The target was a WXG100 family type VII secretion target from Nocardia.

Target sequence: MADKVEFDEHLFRGAAAKTGHVNDRVTSIMDTLKASVESHHGCWGHDTIGTTFANGQDGSGGYIKSSKLLTDNGDAVADGFANMSQSQVETAEFLHNMELDNRYGLR

The site was a largely hydrophobic stretch of helices and neighbouring loops, with charged residues at either end. An 81-residue minibinder lay against it using its first and third helices.

Starting design: NPSSANRRERFVRLLFRIMSYMSKMFMQISEDDPSDFDEDEGREALDEMEELADSEEKREIVREYRRAFEEMVEIIEEASQ

Computed backbone of the complex, before any changes:
Amino acid sequence: MADKVEFDEHLFRGAAAKTGHVNDRVTSIMDTLKASVESHHGCWGHDTIGTTFANGQDGSGGYIKSSKLLTDNGDAVADGFANMSQSQVETAEFLHNMELDNRYGLR
Amino acid sequence: NPSSANRRERFVRLLFRIMSYMSKMFMQISEDDPSDFDEDEGREALDEMEELADSEEKREIVREYRRAFEEMVEIIEEASQ
């Protein structure tokens, strides 16, 4: 029992670290893309064609809106991994405390 | 050789194509839905964008999106073993 609980704690801490690394990598990707969008507002030109590329047709599509949708999707993915990592840490802590209770359960 | 306006239009179309591929890749990373993407097609689009880039700003955009694209490929490949 105690050895299985300690083994399970180790697995959850390992999973949390791996999940946290995915979150870090996705966050870094998002930082790069957001900086790119922020830095490159006007490279399309200010004529009708360039304005259409930036803003789309009738305010639909275009680079500004499409890049926001892309980065919003990426942020949602990053948030999901962060929440998963936190849940894995909390599970590991629960298993750790259960191991301590088993060890000192005479109290 | 295409005019400057045609080159700009092609660059933007390829940029939208890359954004579409990256949206599919986010779906694959999240494991919500199988994505249908071809990393060779994404690399070809980035390569053509680099050829079309006629300013440092456009070259910088290509570098930034290529970095993001290749990192996403690496995450997906590591997850699939």

Binder helix 1 ran from the target's Trp44 and Phe53 past Tyr63 and Leu70 to Phe81. Helix 3 followed a more polar edge, from target His40 to Arg25. All structures and binding outcomes here were predicted by a model, and none was measured.

Trial 1, V12Y/F16L/S23N, gave a large predicted gain over the starting design. Binder Tyr12 kept valine's contacts with target Trp44 and Phe53 and added a hydrogen bond to the backbone of Cys43. Binder Leu16 stayed against target Tyr63, trading Gly62 and Ser66 for Phe53. Binder Asn23 reached further than serine, resting on target Leu70 and hydrogen bonding to Asn73. A closer fit along helix 1 probably helped, though no single replacement could be credited. All three were carried forward.

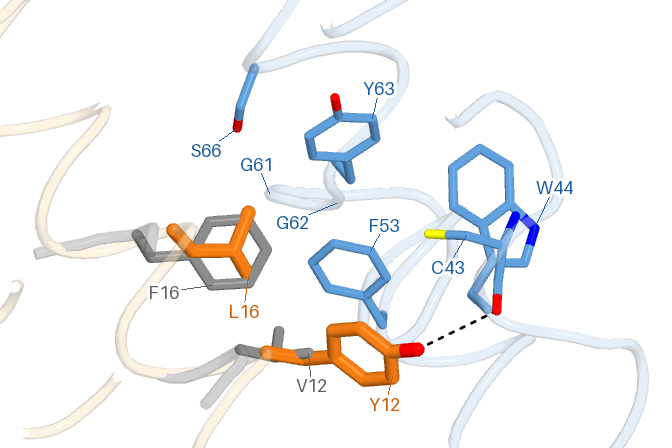
F16L and V12Y near target Cys43, Trp44, Phe53 and Tyr63, with old side chains in gray, new ones in orange and target residues in blue. Each close-up shows one of several predicted models, with close polar atoms joined by dashes; the text follows the consensus of the predictions, so the two can differ.

Trial 2 made R8F/I75G/E78K, and predicted binding was much weaker than for the best design so far. Binder Phe8 lay among target Trp44, Ile49 and Phe53, but could not reproduce arginine's salt bridge to Asp47 or its hydrogen bond to the Trp44 backbone. On helix 3, glycine removed most of position 75's contact with target Arg25, and binder Lys78 replaced a salt bridge to that arginine with a like charge. Poorer charge pairing at both ends was a likely cause.

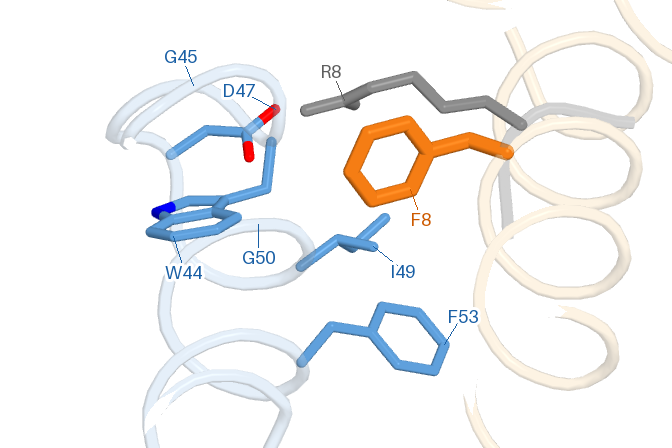
R8F beside target Trp44, Asp47, Ile49 and Phe53.

With Y12P/M19V/I29V in trial 3, the design was far less likely to bind, by the model. Binder Pro12 kept target Phe53 but lost Trp44 and the bond to Cys43, and proline also tends to disturb a helix. The shorter binder Val19 no longer reached target Ser67, while binder Val29 still met target Phe81. The proline seemed the likeliest culprit, but it was not tested alone.

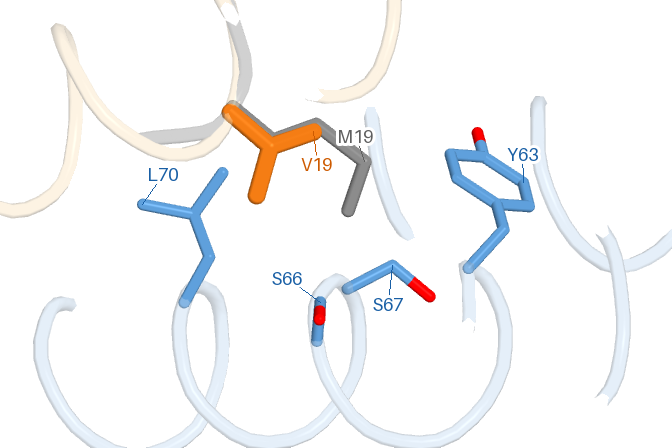
M19V with target Tyr63, Ser66, Ser67 and Leu70.

Y12F/R67E, in trial 4, left predicted binding about the same and was not kept. Binder Phe12 lacked the hydroxyl for a hydrogen bond but still nestled against target Cys43, Trp44 and Phe53, suggesting that the ring mattered more than the bond. Binder position 67 only grazed target Thr32 with either charge.

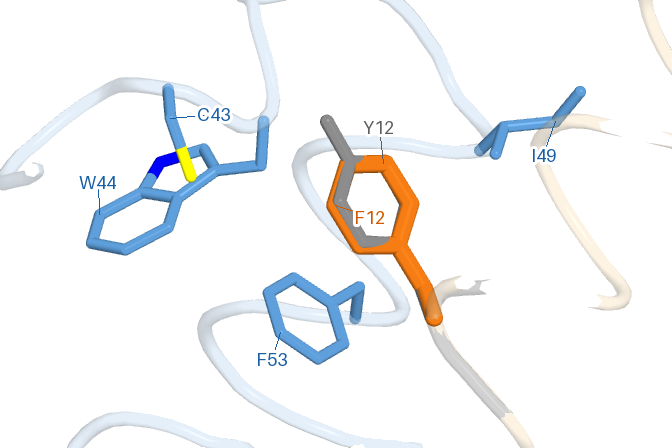
Y12F among target Cys43, Trp44, Ile49 and Phe53.

In trial 5, E64D/E71G was expected neither to help nor to hurt, and was set aside. Binder Asp64 kept the hydrogen bond to target Ser36 but lost the one to His40, which bonded to binder Glu60 instead. Binder Gly71 gave up a salt bridge to target Arg25 and most of its contact with target Ile29. Neighbouring glutamates on the binder may have covered for both replacements.

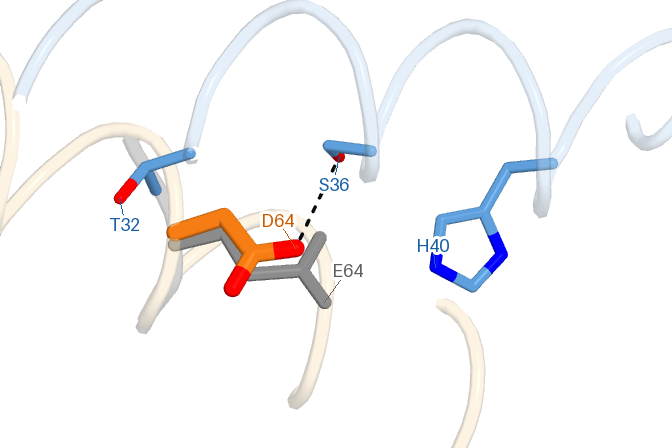
E64D next to target Thr32, Ser36 and His40.

Trial 6, E9L/N23F, brought a large predicted loss. Binder Leu9 leaned on target Ile49 and Phe53, where glutamate had made little contact. Binder Phe23 touched target Leu70 and Asn73 but could not hydrogen bond as asparagine had. A rigid ring may have suited that partly polar spot poorly, and the added hydrophobic contact evidently did not compensate.

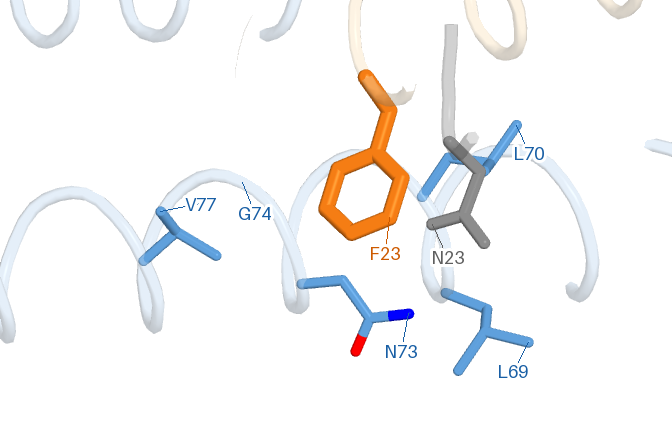
N23F with target Leu69, Leu70, Asn73 and Val77.

After N23M/I29D/I75Q in trial 7, predicted binding was essentially unchanged, and the best design so far stood. Binder Met23 exchanged the bond to target Asn73 for contact with Leu69 as well as Leu70, so that bond appeared dispensable. Binder Asp29 let go of target Phe81, binder Gln75 touched target Val22 alongside Arg25, and binder Glu71 lost its salt bridge. Gains and losses may have cancelled.

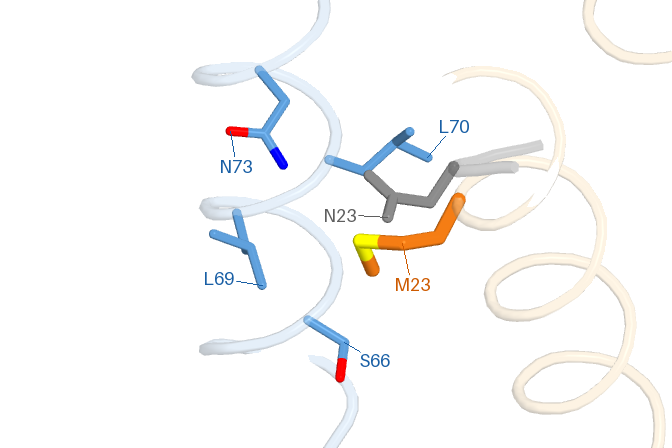
N23M near target Ser66, Leu69, Leu70 and Asn73.

Trial 8 introduced E71D/E78G, with no real predicted change, and neither replacement was retained. Both salt bridges from these positions to target Arg25 disappeared, although binder Asp71 made a backbone hydrogen bond with it and still touched target Ile29. Binder Glu74 remained, and perhaps supplied enough negative charge.

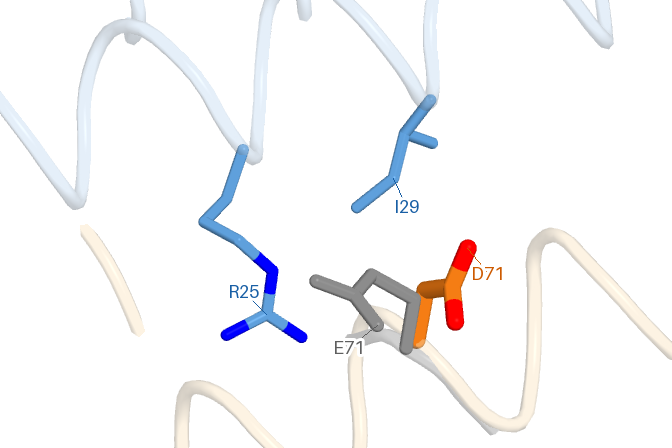
E71D beside target Arg25 and Ile29.

E57N/A68V/A79L made predicted binding stronger in trial 9. Binder Asn57 preserved the hydrogen bond to target His40 without a charge. Binder Val68 sat against target Ile29 and Thr32, where alanine had touched Leu33, and binder Leu79 just reached target Val22. Fuller hydrophobic packing along helix 3 was a plausible reason, though the effects were not separated. This became the best design so far.

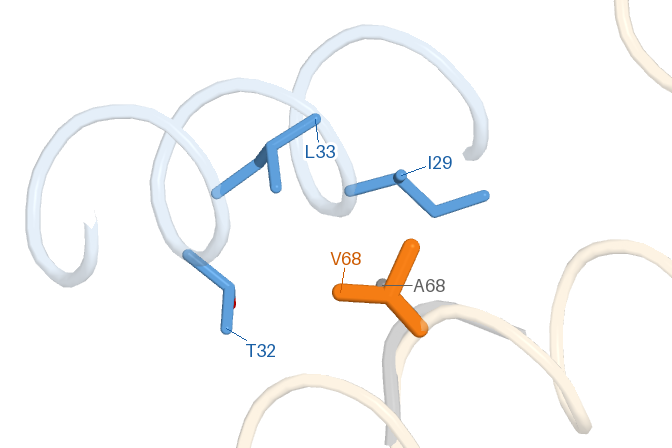
A68V with target Ile29, Thr32 and Leu33.

Trial 10, E9D/Y65E/L79I, was about as likely to bind, by the model, and was not adopted. Binder Glu65 lost tyrosine's contact with target Leu33, while binder Asp9 and Ile79 settled against target Ile49 and Val22, respectively. The ring at binder position 65 did not seem essential.

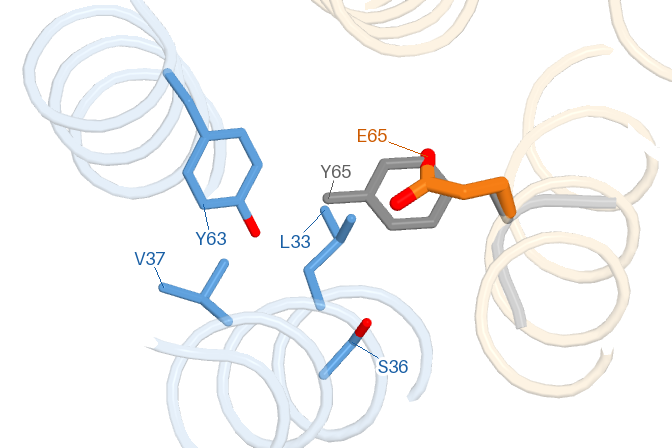
Y65E near target Leu33, Ser36, Val37 and Tyr63.

In trial 11, S30L/V68A/I75H was expected to hurt greatly. Binder Leu30 pressed on target Ala76 and Val77, where serine had hardly made contact, and binder His75 spread from target Arg25 to Val22 and Val26. Restoring binder Ala68 exchanged target Ile29 and Thr32 for Leu33. Crowding or the loss of valine may have contributed, but the contacts did not clearly explain so large a drop.

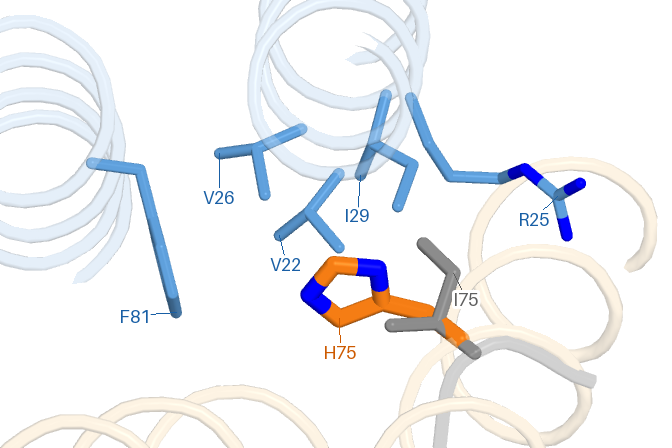
I75H among target Val22, Arg25, Val26, Ile29 and Phe81.

Trial 12 tested R8K/L79Y, and predicted binding weakened. Binder Lys8 reproduced arginine's contacts with target Trp44, Asp47 and Ile49, and binder Tyr79 reached target Phe81. Elsewhere, binder Tyr12 slipped off target Ile49 and binder Met27 off target Asn73. These small shifts left the cause uncertain.

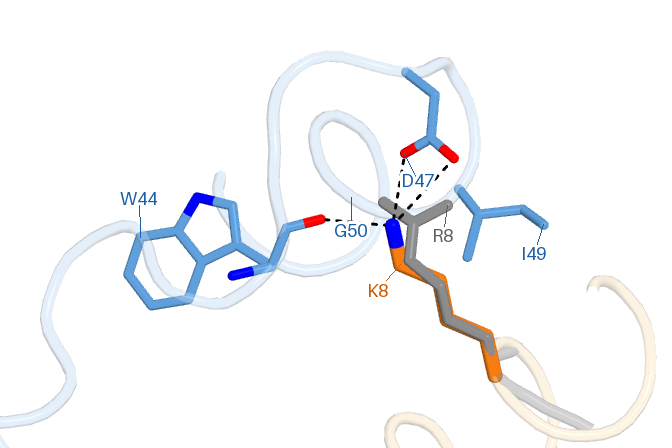
R8K next to target Trp44, Asp47, Ile49 and Gly50.

N23A/E60I/E71Q, in trial 13, was a predicted loss. Binder Ala23 touched target Leu69 and Leu70 and had only a backbone hydrogen bond with Asn73. Binder Ile60 found no lasting partner, and binder Gln71 kept target Ile29 but lost the salt bridge to Arg25. Since the asparagine and that bridge had each been given up before at no evident cost, several small losses may have added up.

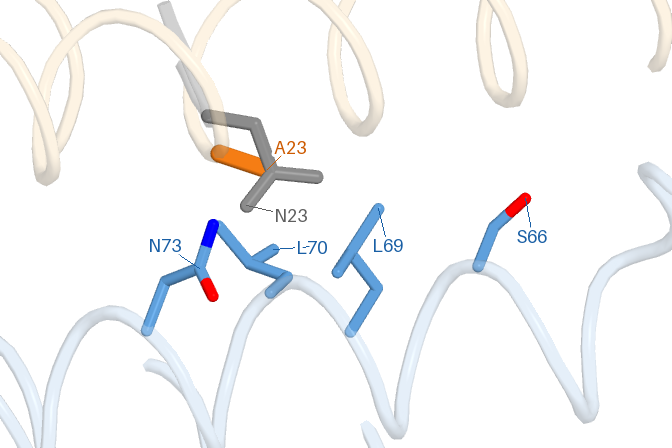
N23A with target Ser66, Leu69, Leu70 and Asn73.

Trial 14, L15Q/Y21I, made the design more likely to bind, by the model. Binder Gln15 kept target Phe53 but left Tyr63, and binder position 21 had no stable target contact before or after. Further along, binder Phe26 gained target Ile29, binder Ile29 gained target Val77, and binder Asn57 gained target Cys43. The local contacts did not explain the result, though the helices may have reseated slightly. Both replacements were carried forward.

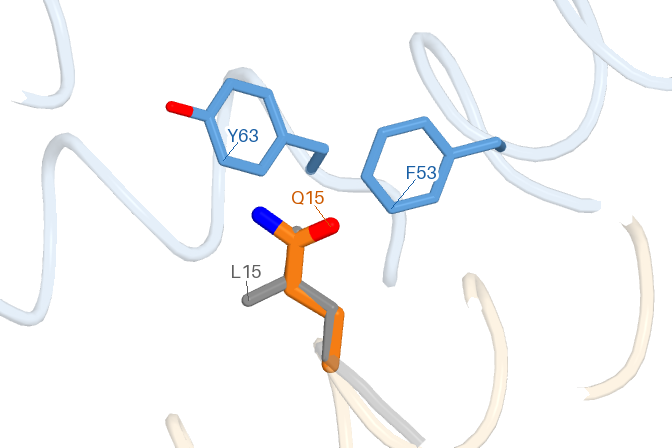
L15Q beside target Phe53 and Tyr63.

With N23L/F26R in trial 15, predicted binding was far weaker, and the binder could no longer be placed reliably. Binder Phe26 had filled a hydrophobic pocket lined by target Ile29, Met30, Leu33, Leu70, Gly74 and Val77. Burying a charged arginine there was probably very costly. However, binder Leu23 also removed the side chain that had bonded to target Asn73, so the blame could not be assigned with certainty.

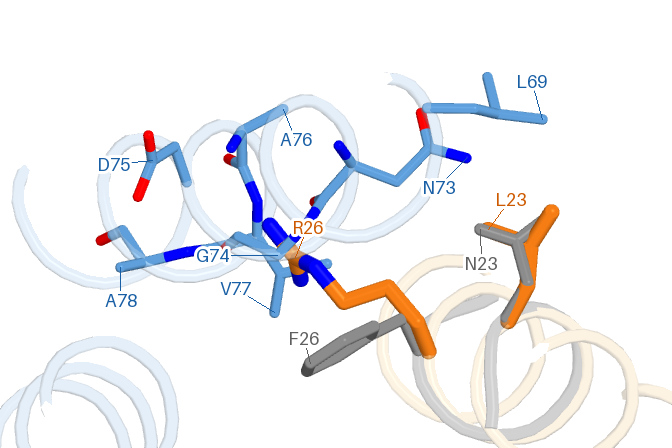
F26R and N23L laid onto the earlier design's pose, near target Leu69, Asn73, Gly74 and Val77.

Trial 16, M25Q/V62A, made little difference to predicted binding and was not kept. Neither binder position engaged the target consistently with either side chain, which fitted the outcome.

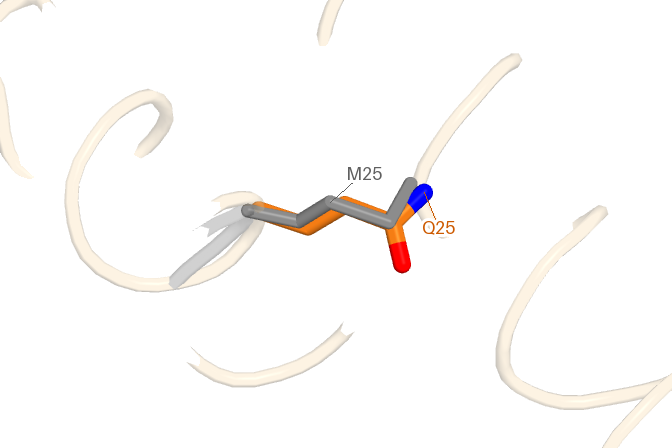
M25Q, with no target residue close enough to be drawn.

R67K/I75L was predicted to be about neutral in trial 17, leaving the best design so far in place. Binder Lys67 only brushed target Thr32, and binder Leu75 added target Val22 to its contact with Arg25. Target Ile29 traded binder Val68 for Met72, and binder Glu71 lost its salt bridge. This edge seemed to tolerate modest rearrangement.

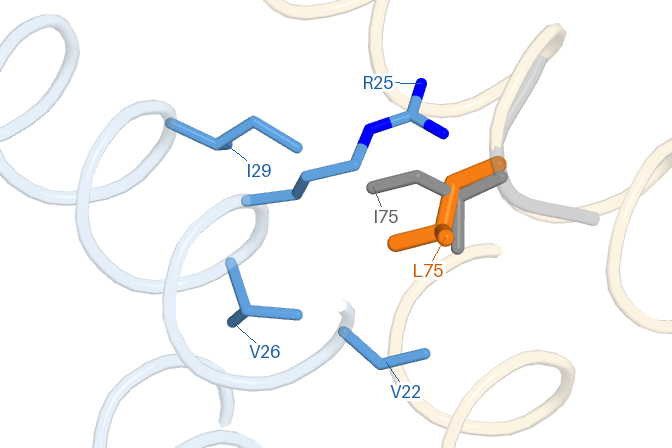
I75L near target Val22, Arg25, Val26 and Ile29.

Trial 18 combined M25Q/R67K/E71D; predicted binding held roughly level, and none was carried forward. Binder Gln25 and Lys67 made no lasting target contact. The shorter binder Asp71 stayed on target Ile29 without bridging to Arg25, again suggesting that this bridge was optional.

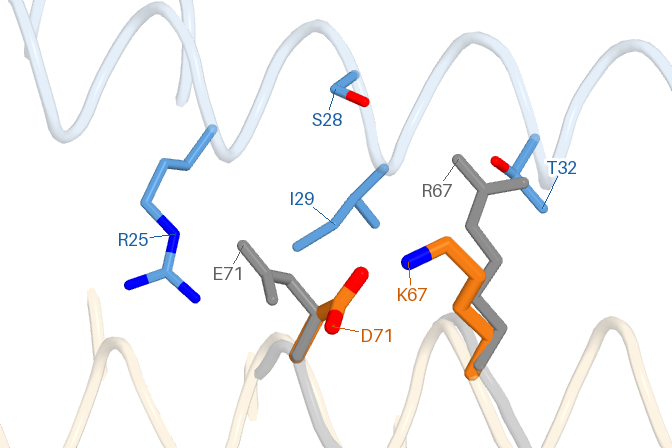
E71D and R67K with target Arg25, Ser28, Ile29 and Thr32.

In trial 19, P34L/D54T/I61M was expected to hurt. Binder Met61 rested on target His40 as isoleucine had, and the other two replacements lay in loops off the interface. Helix 1 gained contacts with target Gly62 and Leu69 but lost others with Leu33, Asn73 and Val77. Altered loops might have shifted the helices, but the replaced residues' own contacts offered no explanation.

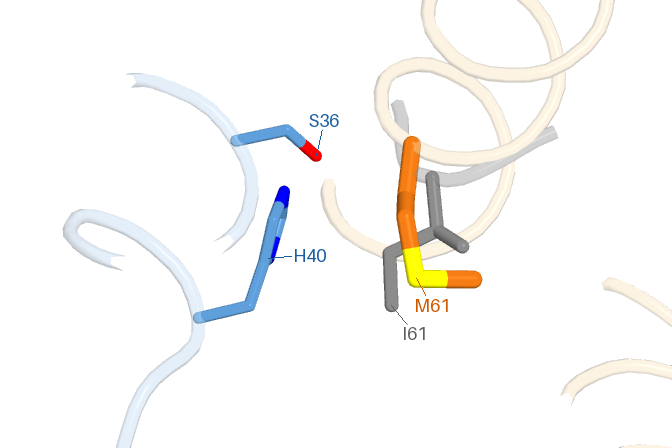
I61M beside target Ser36 and His40.

The best design overall came from trial 14 and carried V12Y/L15Q/F16L/Y21I/S23N/E57N/A68V/A79L. Its predicted binding was far stronger than that of the starting design, and its interface was modelled with confidence.

Final design: NPSSANRRERFYRLQLRIMSIMNKMFMQISEDDPSDFDEDEGREALDEMEELADSENKREIVREYRRVFEEMVEIIEELSQ

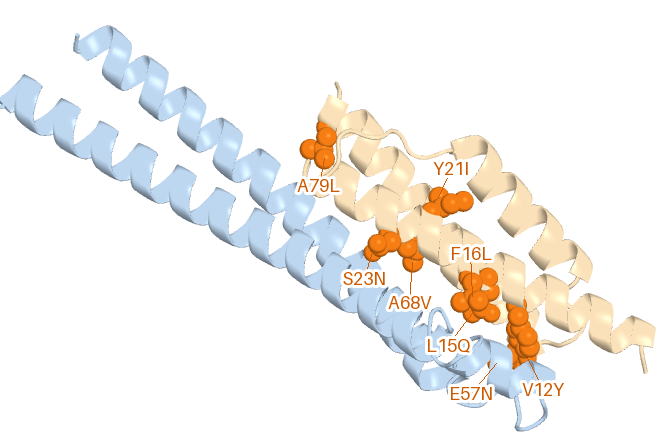
The final complex, with the target in pale blue, the binder in pale orange and side chains that differ from the start as orange spheres.

Against this target, the predictions favored a hydrophobic face on binder helix 1: an aromatic ring at position 12 against target Trp44 and Phe53, binder Leu16 and Met19 over target Tyr63, and binder Phe26 in the pocket around target Leu70 and Val77. Polar partners accompanied that face, with binder Arg8 paired to target Asp47 and binder Asn23 to target Asn73, although methionine was tolerated at position 23. On helix 3 they favored hydrogen bonding side chains at positions 57 and 64 for target His40 and Ser36, a compact hydrophobe such as valine at 68, and some acidic presence near target Arg25, without needing every salt bridge. The things to avoid, all inferred from combined replacements, were a charge at binder position 26, proline within helix 1, a bulky ring at 23, loss of the arginine at 8 and a positive charge facing target Arg25.